# Editing a minibinder against a cyanobacterial lysozyme

The target is a lysozyme from Cyanobacteriota: MAPALEIIKEFEGLELEAYVDAVGVVTIGWGTTRYENGCPVQMGDTISAARAEELLVGSILREYAPGVFDSLPMARTMQPHQQAALISFTYNVGVEALKESTLRKRLVAGEGAEAVIRQELPRWCFGDAGERLAGLVRRRAAEVDLFSAG

The starting design is a 91-residue minibinder: DEALLAILDIIEEILESMADIVWVLYAPAYWAYSSSSSSDSDSDSSSRRSRSSSRSRRDLEYYAELFLRIMLLLLEIAELREEIEEREAAQ

Modelled complex:
């Protein structure tokens, strides 16, 4: 599970003061938009590095890991490094995007996970304007490598 | 100070192994919890799920809390390593 956090931290960046992201969402820490009590992050909020870690790990345990396990029932029996790769991916693209993805449809249909992950994850590399982003290409490659490590 | 850094390496390795073990326990606990109850929101902006038994939820909460504490310890070790390295650079 630590490898998922490493990928997230490498690619998400840390902000200790609240800011507005590219789509207008107030964000803090390692991409946190809501606190544990459900309240949204507000401009002017500041947090420590330890608090940013707490929010990241907490959101994975309460939202993104459940989202993966609920959307991909077969992930419950995968190895921890495979689960970590899927969680890192889902943290970046969101649980709703995972639910609607061709990746999910192919896995639920019973296709082999290794092949599906190698073919589908690299497709998730475009920005809002449809441009291919090198940072996302590298992130998807890191997530594929993590999935295949075992 | 080289000895201290080596000790921190060993502790970090142990904690990472512990985090992996706790995660292996967490995933089945989540599966047991979700298997006993589950539902989507019926129509509006909020989502709700039926709750499983309180025992499964307590197990899930214990493993999640333990995992978080291990990750925070790993963060403290990283900070200690940085502090030791800064002290050596100042000598």
């Amino acid at each position: 599970m630590a490898p998922a956090l490493e990928i997230i931290k490498e690619f998400e960046g840390l902000e200790l003061e609240a800011y507005v992201d590219a789509v207008g969402v107030v964000t803090i820490g390692w991409g946190t938009t809501r606190y544990e009590n459900g309240c949204p992050v507000q401009m002017g909020d500041t947090i420590s590095a330890a608090r940013a870690e707490e929010l990241l790990v907490g959101s994975i345990l309460r939202e993104y890991a459940p989202g993966v396990f609920d959307s991909l029932p077969m992930a419950r029996t995968m190895q921890p490094h495979q689960q970590a790769a899927l969680i890192s991916f889902t943290y970046n693209v969101g649980v709703e995007a995972l639910k609607e993805s061709t990746l999910r449809k192919r896995l639920v249909a019973g296709e082999g996970a290794e092949a599906v992950i190698r073919q589908e994850l690299p497709r998730w590399c475009f920005g809002d304007a449809g441009e291919r982003l090198a940072g996302l290409v590298r992130r998807r490659a890191a997530e594929v490598d993590l999935f295949s490590a075992g | 100070d080289e000895a201290l850094l080596a000790i921190l390496d060993i502790i970090e390795e142990i904690l990472e192994s512990m985090a992996d073990i706790v995660w292996v326990l967490y995933a089945p606990a989540y599966w047991a919890y979700s298997s006993s109850s589950s539902s989507d929101s019926d129509s509006d902006s909020s989502s709700r799920r039926s709750r499983s038994s309180s025992r499964s939820r307590r197990d899930l909460e214990y493993y999640a809390e333990l995992f978080l504490r291990i990750m925070l310890l790993l963060l403290e070790i990283a900070e200690l390593r940085e502090e030791i390295e800064e002290r050596e650079a100042a000598q």

All structures and outcomes here come from computational predictions of the interface, not from measurements.

## The middle of the binder's helices

The first variant is D20Q/Y30M, in the binder's helix 1. D20 only grazes target M1, while Y30 rests on target P66 and F69 and hydrogen-bonds to D70. The prediction classifies this mutant as strongly affinity-reducing, and no reliable pose emerges. Methionine has neither tyrosine's ring nor its hydroxyl, which makes Y30M the likelier cause, though D20Q may contribute.

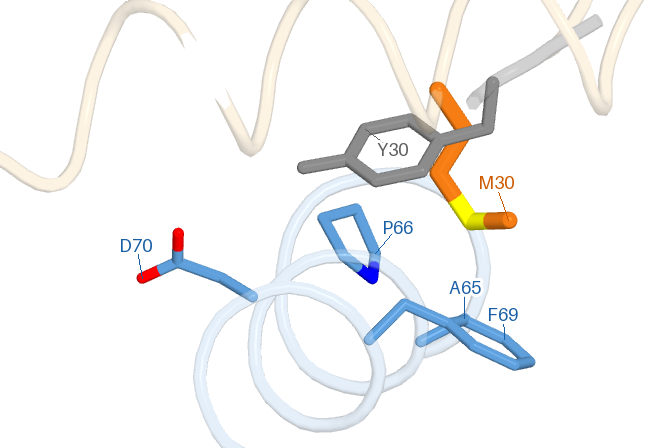
Y30M beside target A65, P66, F69 and D70, with the old side chain in gray, the new one in orange and target residues in blue. Only one of the repeated predictions is pictured each time, with dashes for its possible hydrogen bonds; the description keeps to bonds found in a majority of the models.

Next is W23M/S35D. Binder W23 lies against target M1, L61, F69, P80 and I87 and hydrogen-bonds to Q83, whereas S35 just brushes target R76. On a quick pass, the pair seems to hurt predicted binding badly. The binder cannot be placed with confidence, probably because methionine cannot match the indole's broad surface or its NH donor.

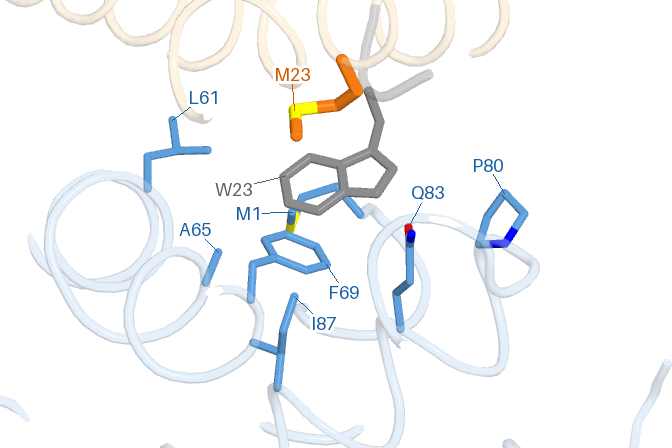
W23M among target M1, L61, F69, P80, Q83 and I87.

A27T/F67W/L72Q involves both helices. Binder A27 touches target F69. In helix 2, F67 sits on target M1, V57 and L61, and L72 on target E53. The computed verdict is probably a much worse binder, with no dependable pose. Larger side chains at 27 and 67 could crowd the interface, and glutamine makes 72 more polar, but these effects cannot be separated.

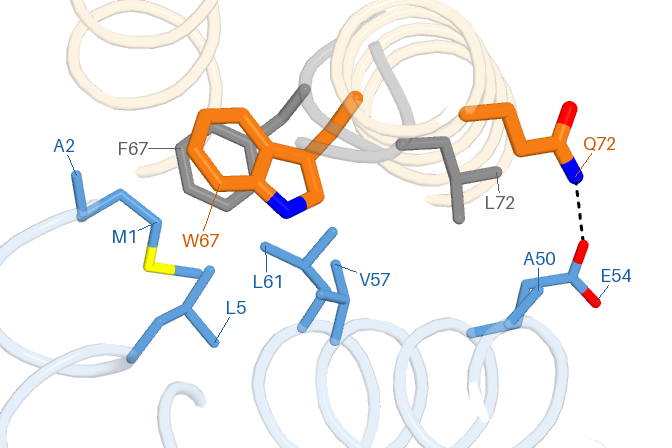
F67W and L72Q with target M1, L5, A50, E54, V57 and L61.

## Binder position 75 and the aromatic row of helix 1

Still on the starting design, W31N/L75Y replaces a tryptophan that leans on target R76 and a leucine that meets target A50 and E53. This variant's predicted binding roughly parallels the running best, so neither edit is kept.

N31 hardly reaches target R76, while Y75 covers target A49, A50 and E53 and hydrogen-bonds to the A50 backbone. Packing also shifts around target L61 and F69. A gain at 75 may offset a loss at 31, or both edits may matter little.

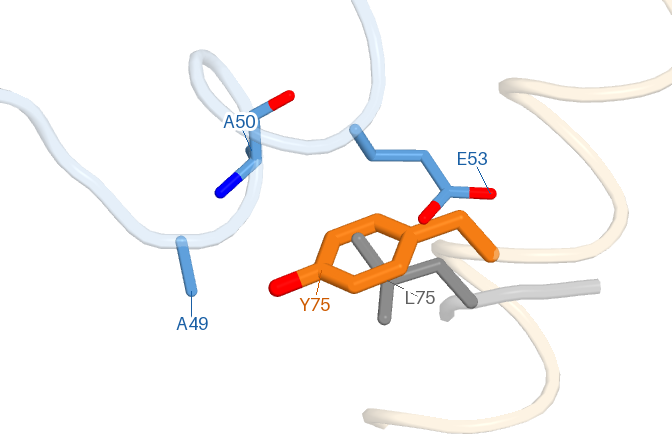
L75Y next to target A49, A50 and E53.

D20I/Y26D changes the aspartate that skims target M1 and a tyrosine that both touches target L61 and hydrogen-bonds to its backbone. According to the prediction, this variant binds far worse than the running best. It has no trustworthy pose. Aspartate is probably too short to make the tyrosine's hydrogen bond, and it would put a charge against a hydrophobic side chain.

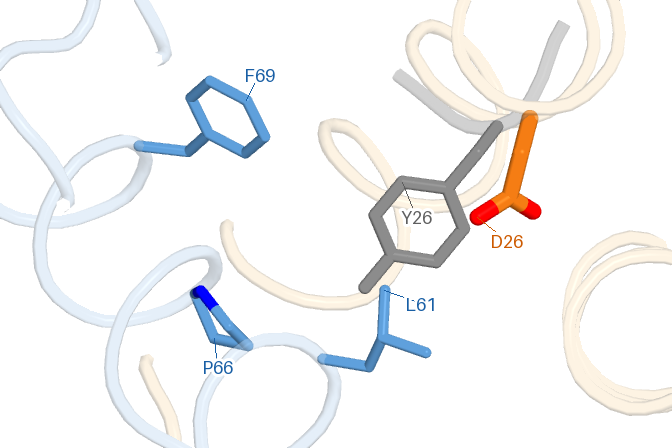
Y26D laid onto the earlier design's pose, near target L61, P66 and F69.

Let's talk about Y30M/L75M, which swaps out the ring on target P66, F69 and D70 and the leucine on target A50 and E53. It hurts predicted binding, and the pose is uncertain. Y30M has now lost ground with two different partner edits, which points toward the tyrosine without isolating it.

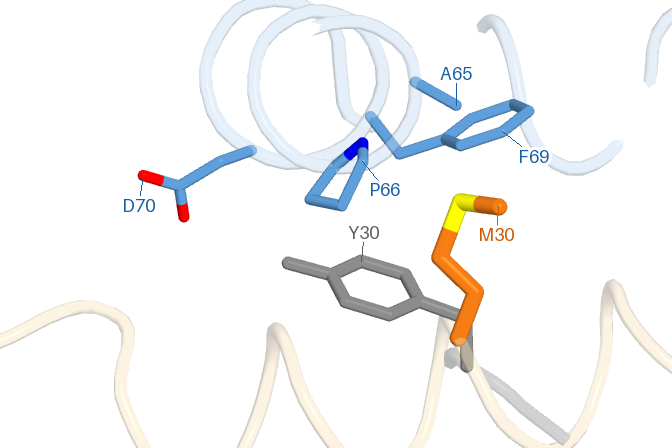
Y30M with target A65, P66, F69 and D70.

W31F/L75V shrinks the binder residue on target R76 and the one on target A50 and E53, keeping both hydrophobic. This mutant's predicted classification is affinity-enhancing, and it becomes the running best.

F31 contacts target F69 as well as R76, and V75 meets target A49 and E53. Binder Y30 adds packing against target D70, although W23 loses target L61. The smaller ring may fit better between the target's phenylalanine and arginine, but valine could share the credit.

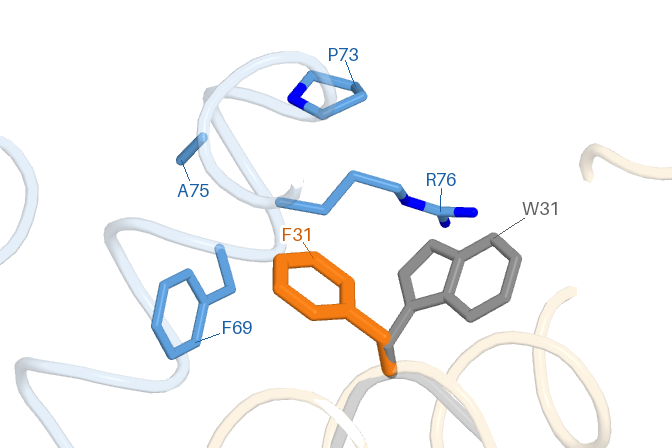
W31F beside target F69, P73, A75 and R76.

On that new background comes Y30E/V75I. Y30 lies on target P66, F69 and D70, hydrogen-bonding to the last, and V75 touches target A49 and E53. At a glance, these edits seem very damaging to modelled binding. No convincing complex forms. Isoleucine adds only one carbon, so the stronger suspect is glutamate, which removes the ring and brings a like charge toward target D70.

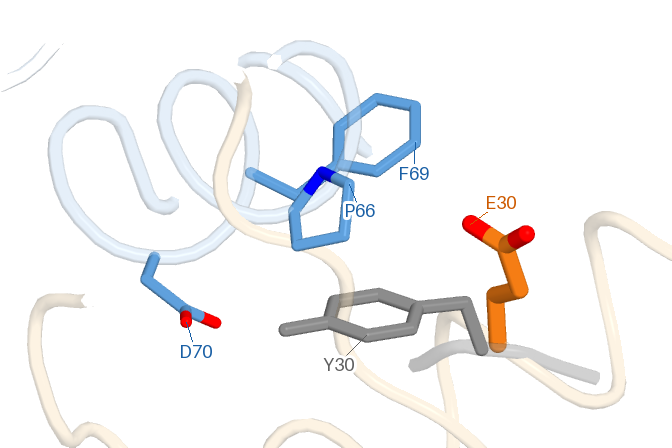
Y30E superimposed on the earlier design's pose, with target P66, F69 and D70.

In S34R/I70L/V75H, the old serine only brushes target D70, the isoleucine has no steady target contact, and the valine sits on target A49 and E53. The prediction marks this as probably a better binder, and all three edits are carried forward.

R34 forms a salt bridge with target D70, H75 spans target A49, A50 and E53, and L70 stays out of contact. Binder A64 now touches target L61, and binder E16 is no longer close to the like-charged target E6. The salt bridge is an appealing explanation, though wider packing and reduced repulsion could also help.

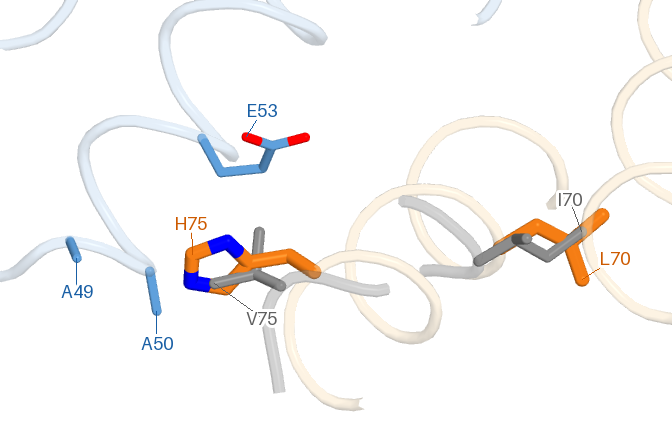
V75H and I70L, shown with target A49, A50 and E53.

## Across both helical faces

W23I/F67W alters two binder aromatics. W23 currently contacts target M1, F69 and I87 and hydrogen-bonds to Q83, while F67 covers target M1, V57 and L61. The variant's computed binding falls far below the running best, and its placement is unresolved. Both positions border target M1, yet extra bulk at 67 apparently cannot replace the indole at 23, and may itself fit poorly.

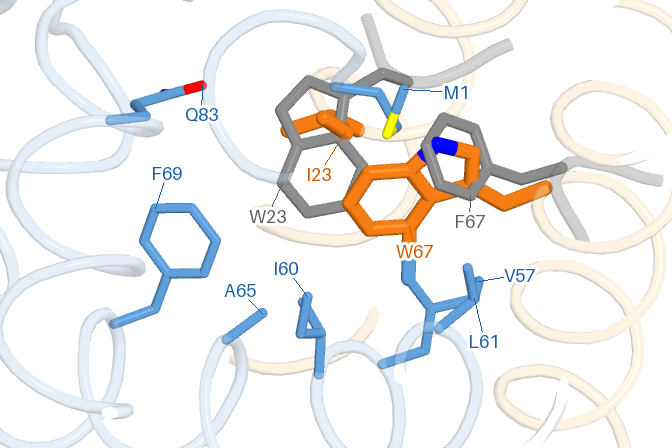
W23I and F67W among target M1, V57, L61, F69 and Q83.

With A29N/F31M/S50R, only one of the old residues steadily touches the target: F31, on target F69 and R76. The prediction has this variant binding much worse than the running best.

M31 keeps target R76 but loses F69, and N29 and R50 make no lasting contact. Neighbouring binder Y30 also loses its hydrogen bond and packing with target D70. A ring at 31 may help seat this whole stretch of helix, though indirect effects of the other edits are possible.

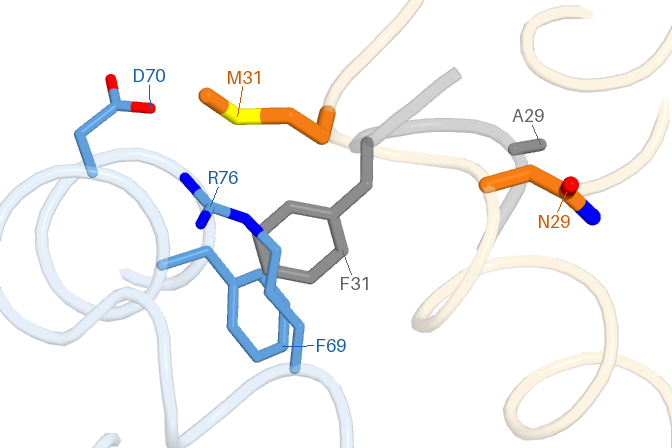
F31M and A29N with target F69, D70 and R76.

Now consider Y26L/L72M. Y26 holds target L61 through packing and a backbone hydrogen bond, and L72 lies along target E53 and E54. The pair is predicted to hurt binding severely.

L26 scarcely reaches target L61, and binder Y30 loses its packing on target D70. M72 keeps both target glutamates and adds A50. The damage therefore probably comes from position 26, where leucine, like aspartate earlier, lacks tyrosine's reach and hydroxyl.

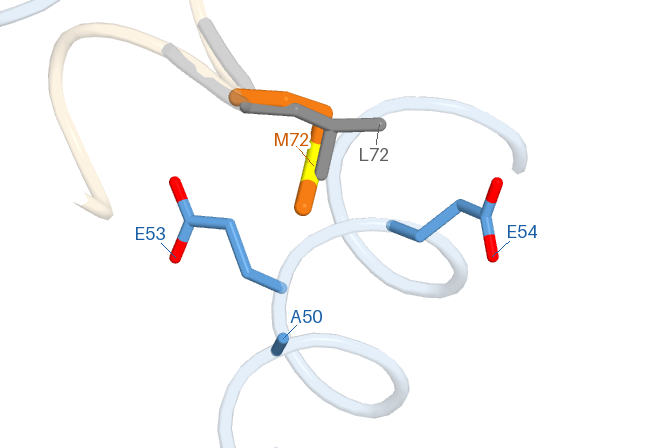
L72M alongside target A50, E53 and E54.

W23Q/L72K replaces the indole that meets target M1, F69, Q83 and I87, plus the leucine on target E53 and E54. The computed classification is sharply affinity-reducing, with no credible pose. Lysine might seem a good match for two glutamates, but any benefit could be swamped at 23, where glutamine can hydrogen-bond yet offers little nonpolar surface.

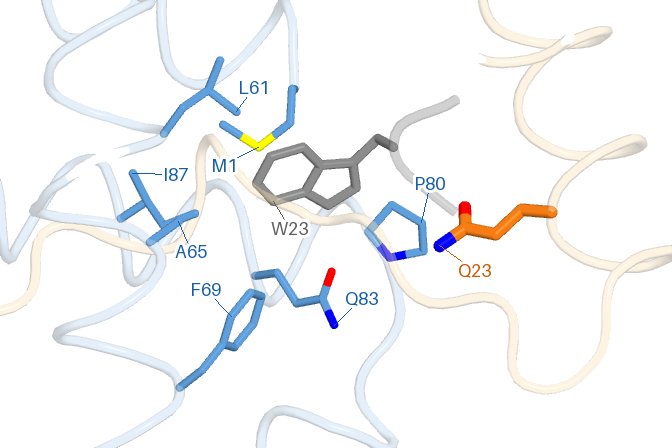
W23Q overlaid on the earlier design's pose, among target M1, F69, P80, Q83 and I87.

F31R/R34L changes the ring on target F69 and R76 and the arginine paired with target D70. A quick read of the prediction suggests a large loss of binding. There is no firm pose to inspect, but leucine cannot form the salt bridge, and an arginine at 31 would plausibly repel target R76.

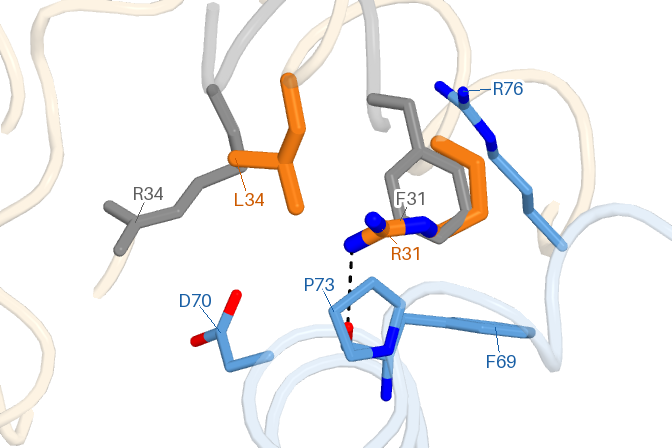
F31R and R34L near target F69, D70, P73 and R76.

L72K/E79Q stays within helix 2, where L72 contacts target E53 and E54 and E79 just skims target A49. The modelled verdict is probably a far worse binder, and the binding mode is left undefined.

This time K72 fares badly with W23 intact. Leucine may be useful for covering the nonpolar stems of the target glutamates, something polar glutamine and lysine would do less well. E79Q has not been ruled out, however.

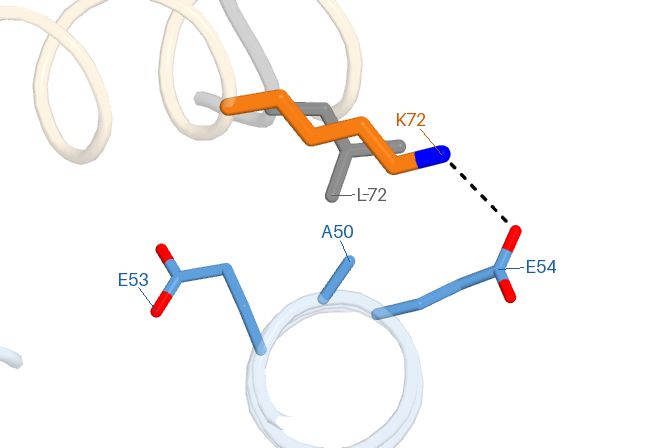
L72K beside target A50, E53 and E54.

## The rim of the interface and beyond

P28D/S45P removes a proline from helix 1 and puts one into the binder's loop. Neither original residue has a steady target contact. This variant's predicted binding outperforms the running best, and both edits are kept.

The new residues also stay clear of the target, and the only added contact is between binder Y26 and target A65. That does little to explain the gain. A more regular helix or a stiffer loop is a reasonable guess.

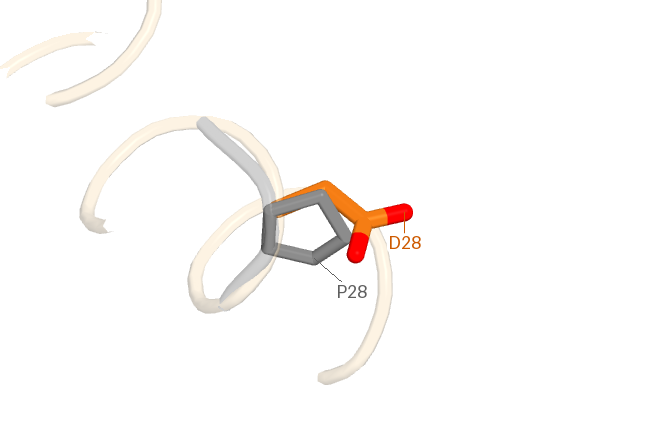
P28D, with no target residue close enough to be drawn.

In S35E/E85R, neither the helix 1 serine nor the helix 2 glutamate starts with a consistent target contact. According to the prediction, the variant binds about as well as the running best, which stays in place.

E35 forms a salt bridge with target R76, R85 remains out of contact, and binder W23 loses target P80. An exposed ion pair may barely repay the cost of shedding water, or the lost packing may cancel it.

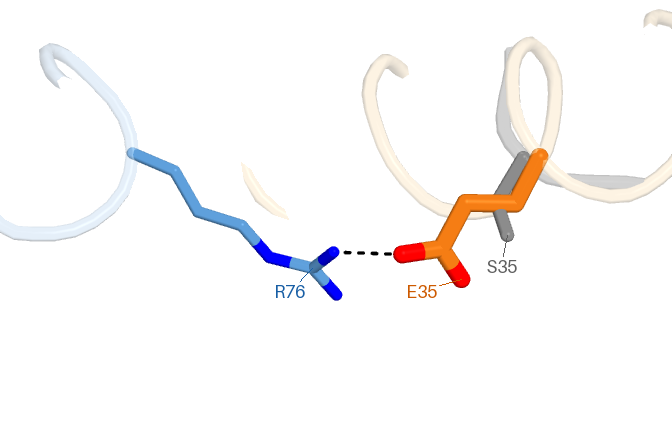
S35E with target R76.

Let's look at A29N/S35E, again at two positions without steady target contacts. It leaves predicted binding essentially unchanged and is not adopted.

E35 again pairs with target R76, binder W23 again loses target P80, and N29 makes no stable contact. The repeat suggests that this bridge brings little net benefit. A29N also looks tolerable here, which makes F31M a stronger suspect in A29N/F31M/S50R.

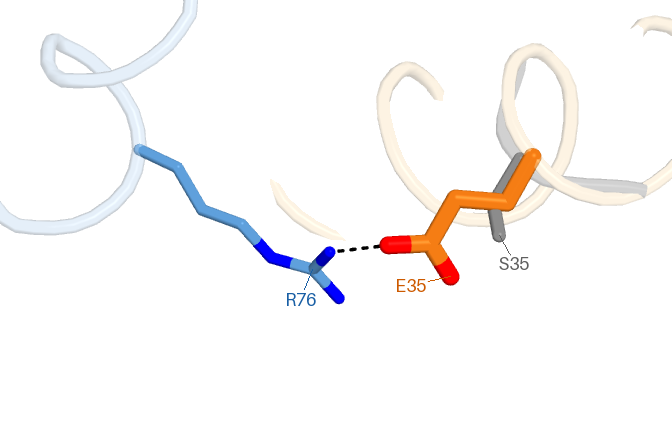
S35E next to target R76.

## The whole interface

The best design overall is the one reached with P28D/S45P. It carries P28D/W31F/S34R/S45P/I70L/L75H relative to the start and is predicted to bind far better, with a confidently modelled interface.

Its sequence is: DEALLAILDIIEEILESMADIVWVLYADAYFAYRSSSSSDSDSDPSSRRSRSSSRSRRDLEYYAELFLRLMLLLHEIAELREEIEEREAAQ

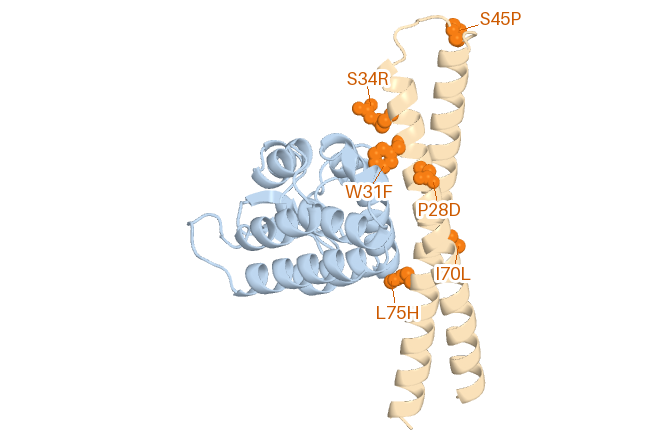
The final complex, with the target in pale blue, the binder in pale orange and side chains that differ from the start as orange spheres.

The predictions favor a row of aromatics on binder helix 1, although edits always came in groups and each preference is an inference. W23 covers target M1, P80 and I87 and hydrogen-bonds to Q83. Y26 and Y30 each combine packing with a hydrogen bond, to the target's L61 backbone and D70 respectively. A small A27 and a phenylalanine at 31 meet target F69, and an arginine at 34 complements target D70.

On helix 2, the favored design keeps A64, F67, L68 and M71 as a hydrophobic face over target V57 and L61, though only F67 was ever edited. Position 72 appears to prefer a nonpolar side chain despite facing glutamates. Position 75 looks more permissive, with histidine spanning target A49, A50 and E53.

The predictions argue against giving up the rings at 23, 26, 30 or 31, enlarging F67 to tryptophan, making 72 polar, or placing like charges near target D70 and R76. They give no clear reward for an extra salt bridge from position 35, but they do favor the design with aspartate replacing the helix proline at 28 and a proline in the loop at 45.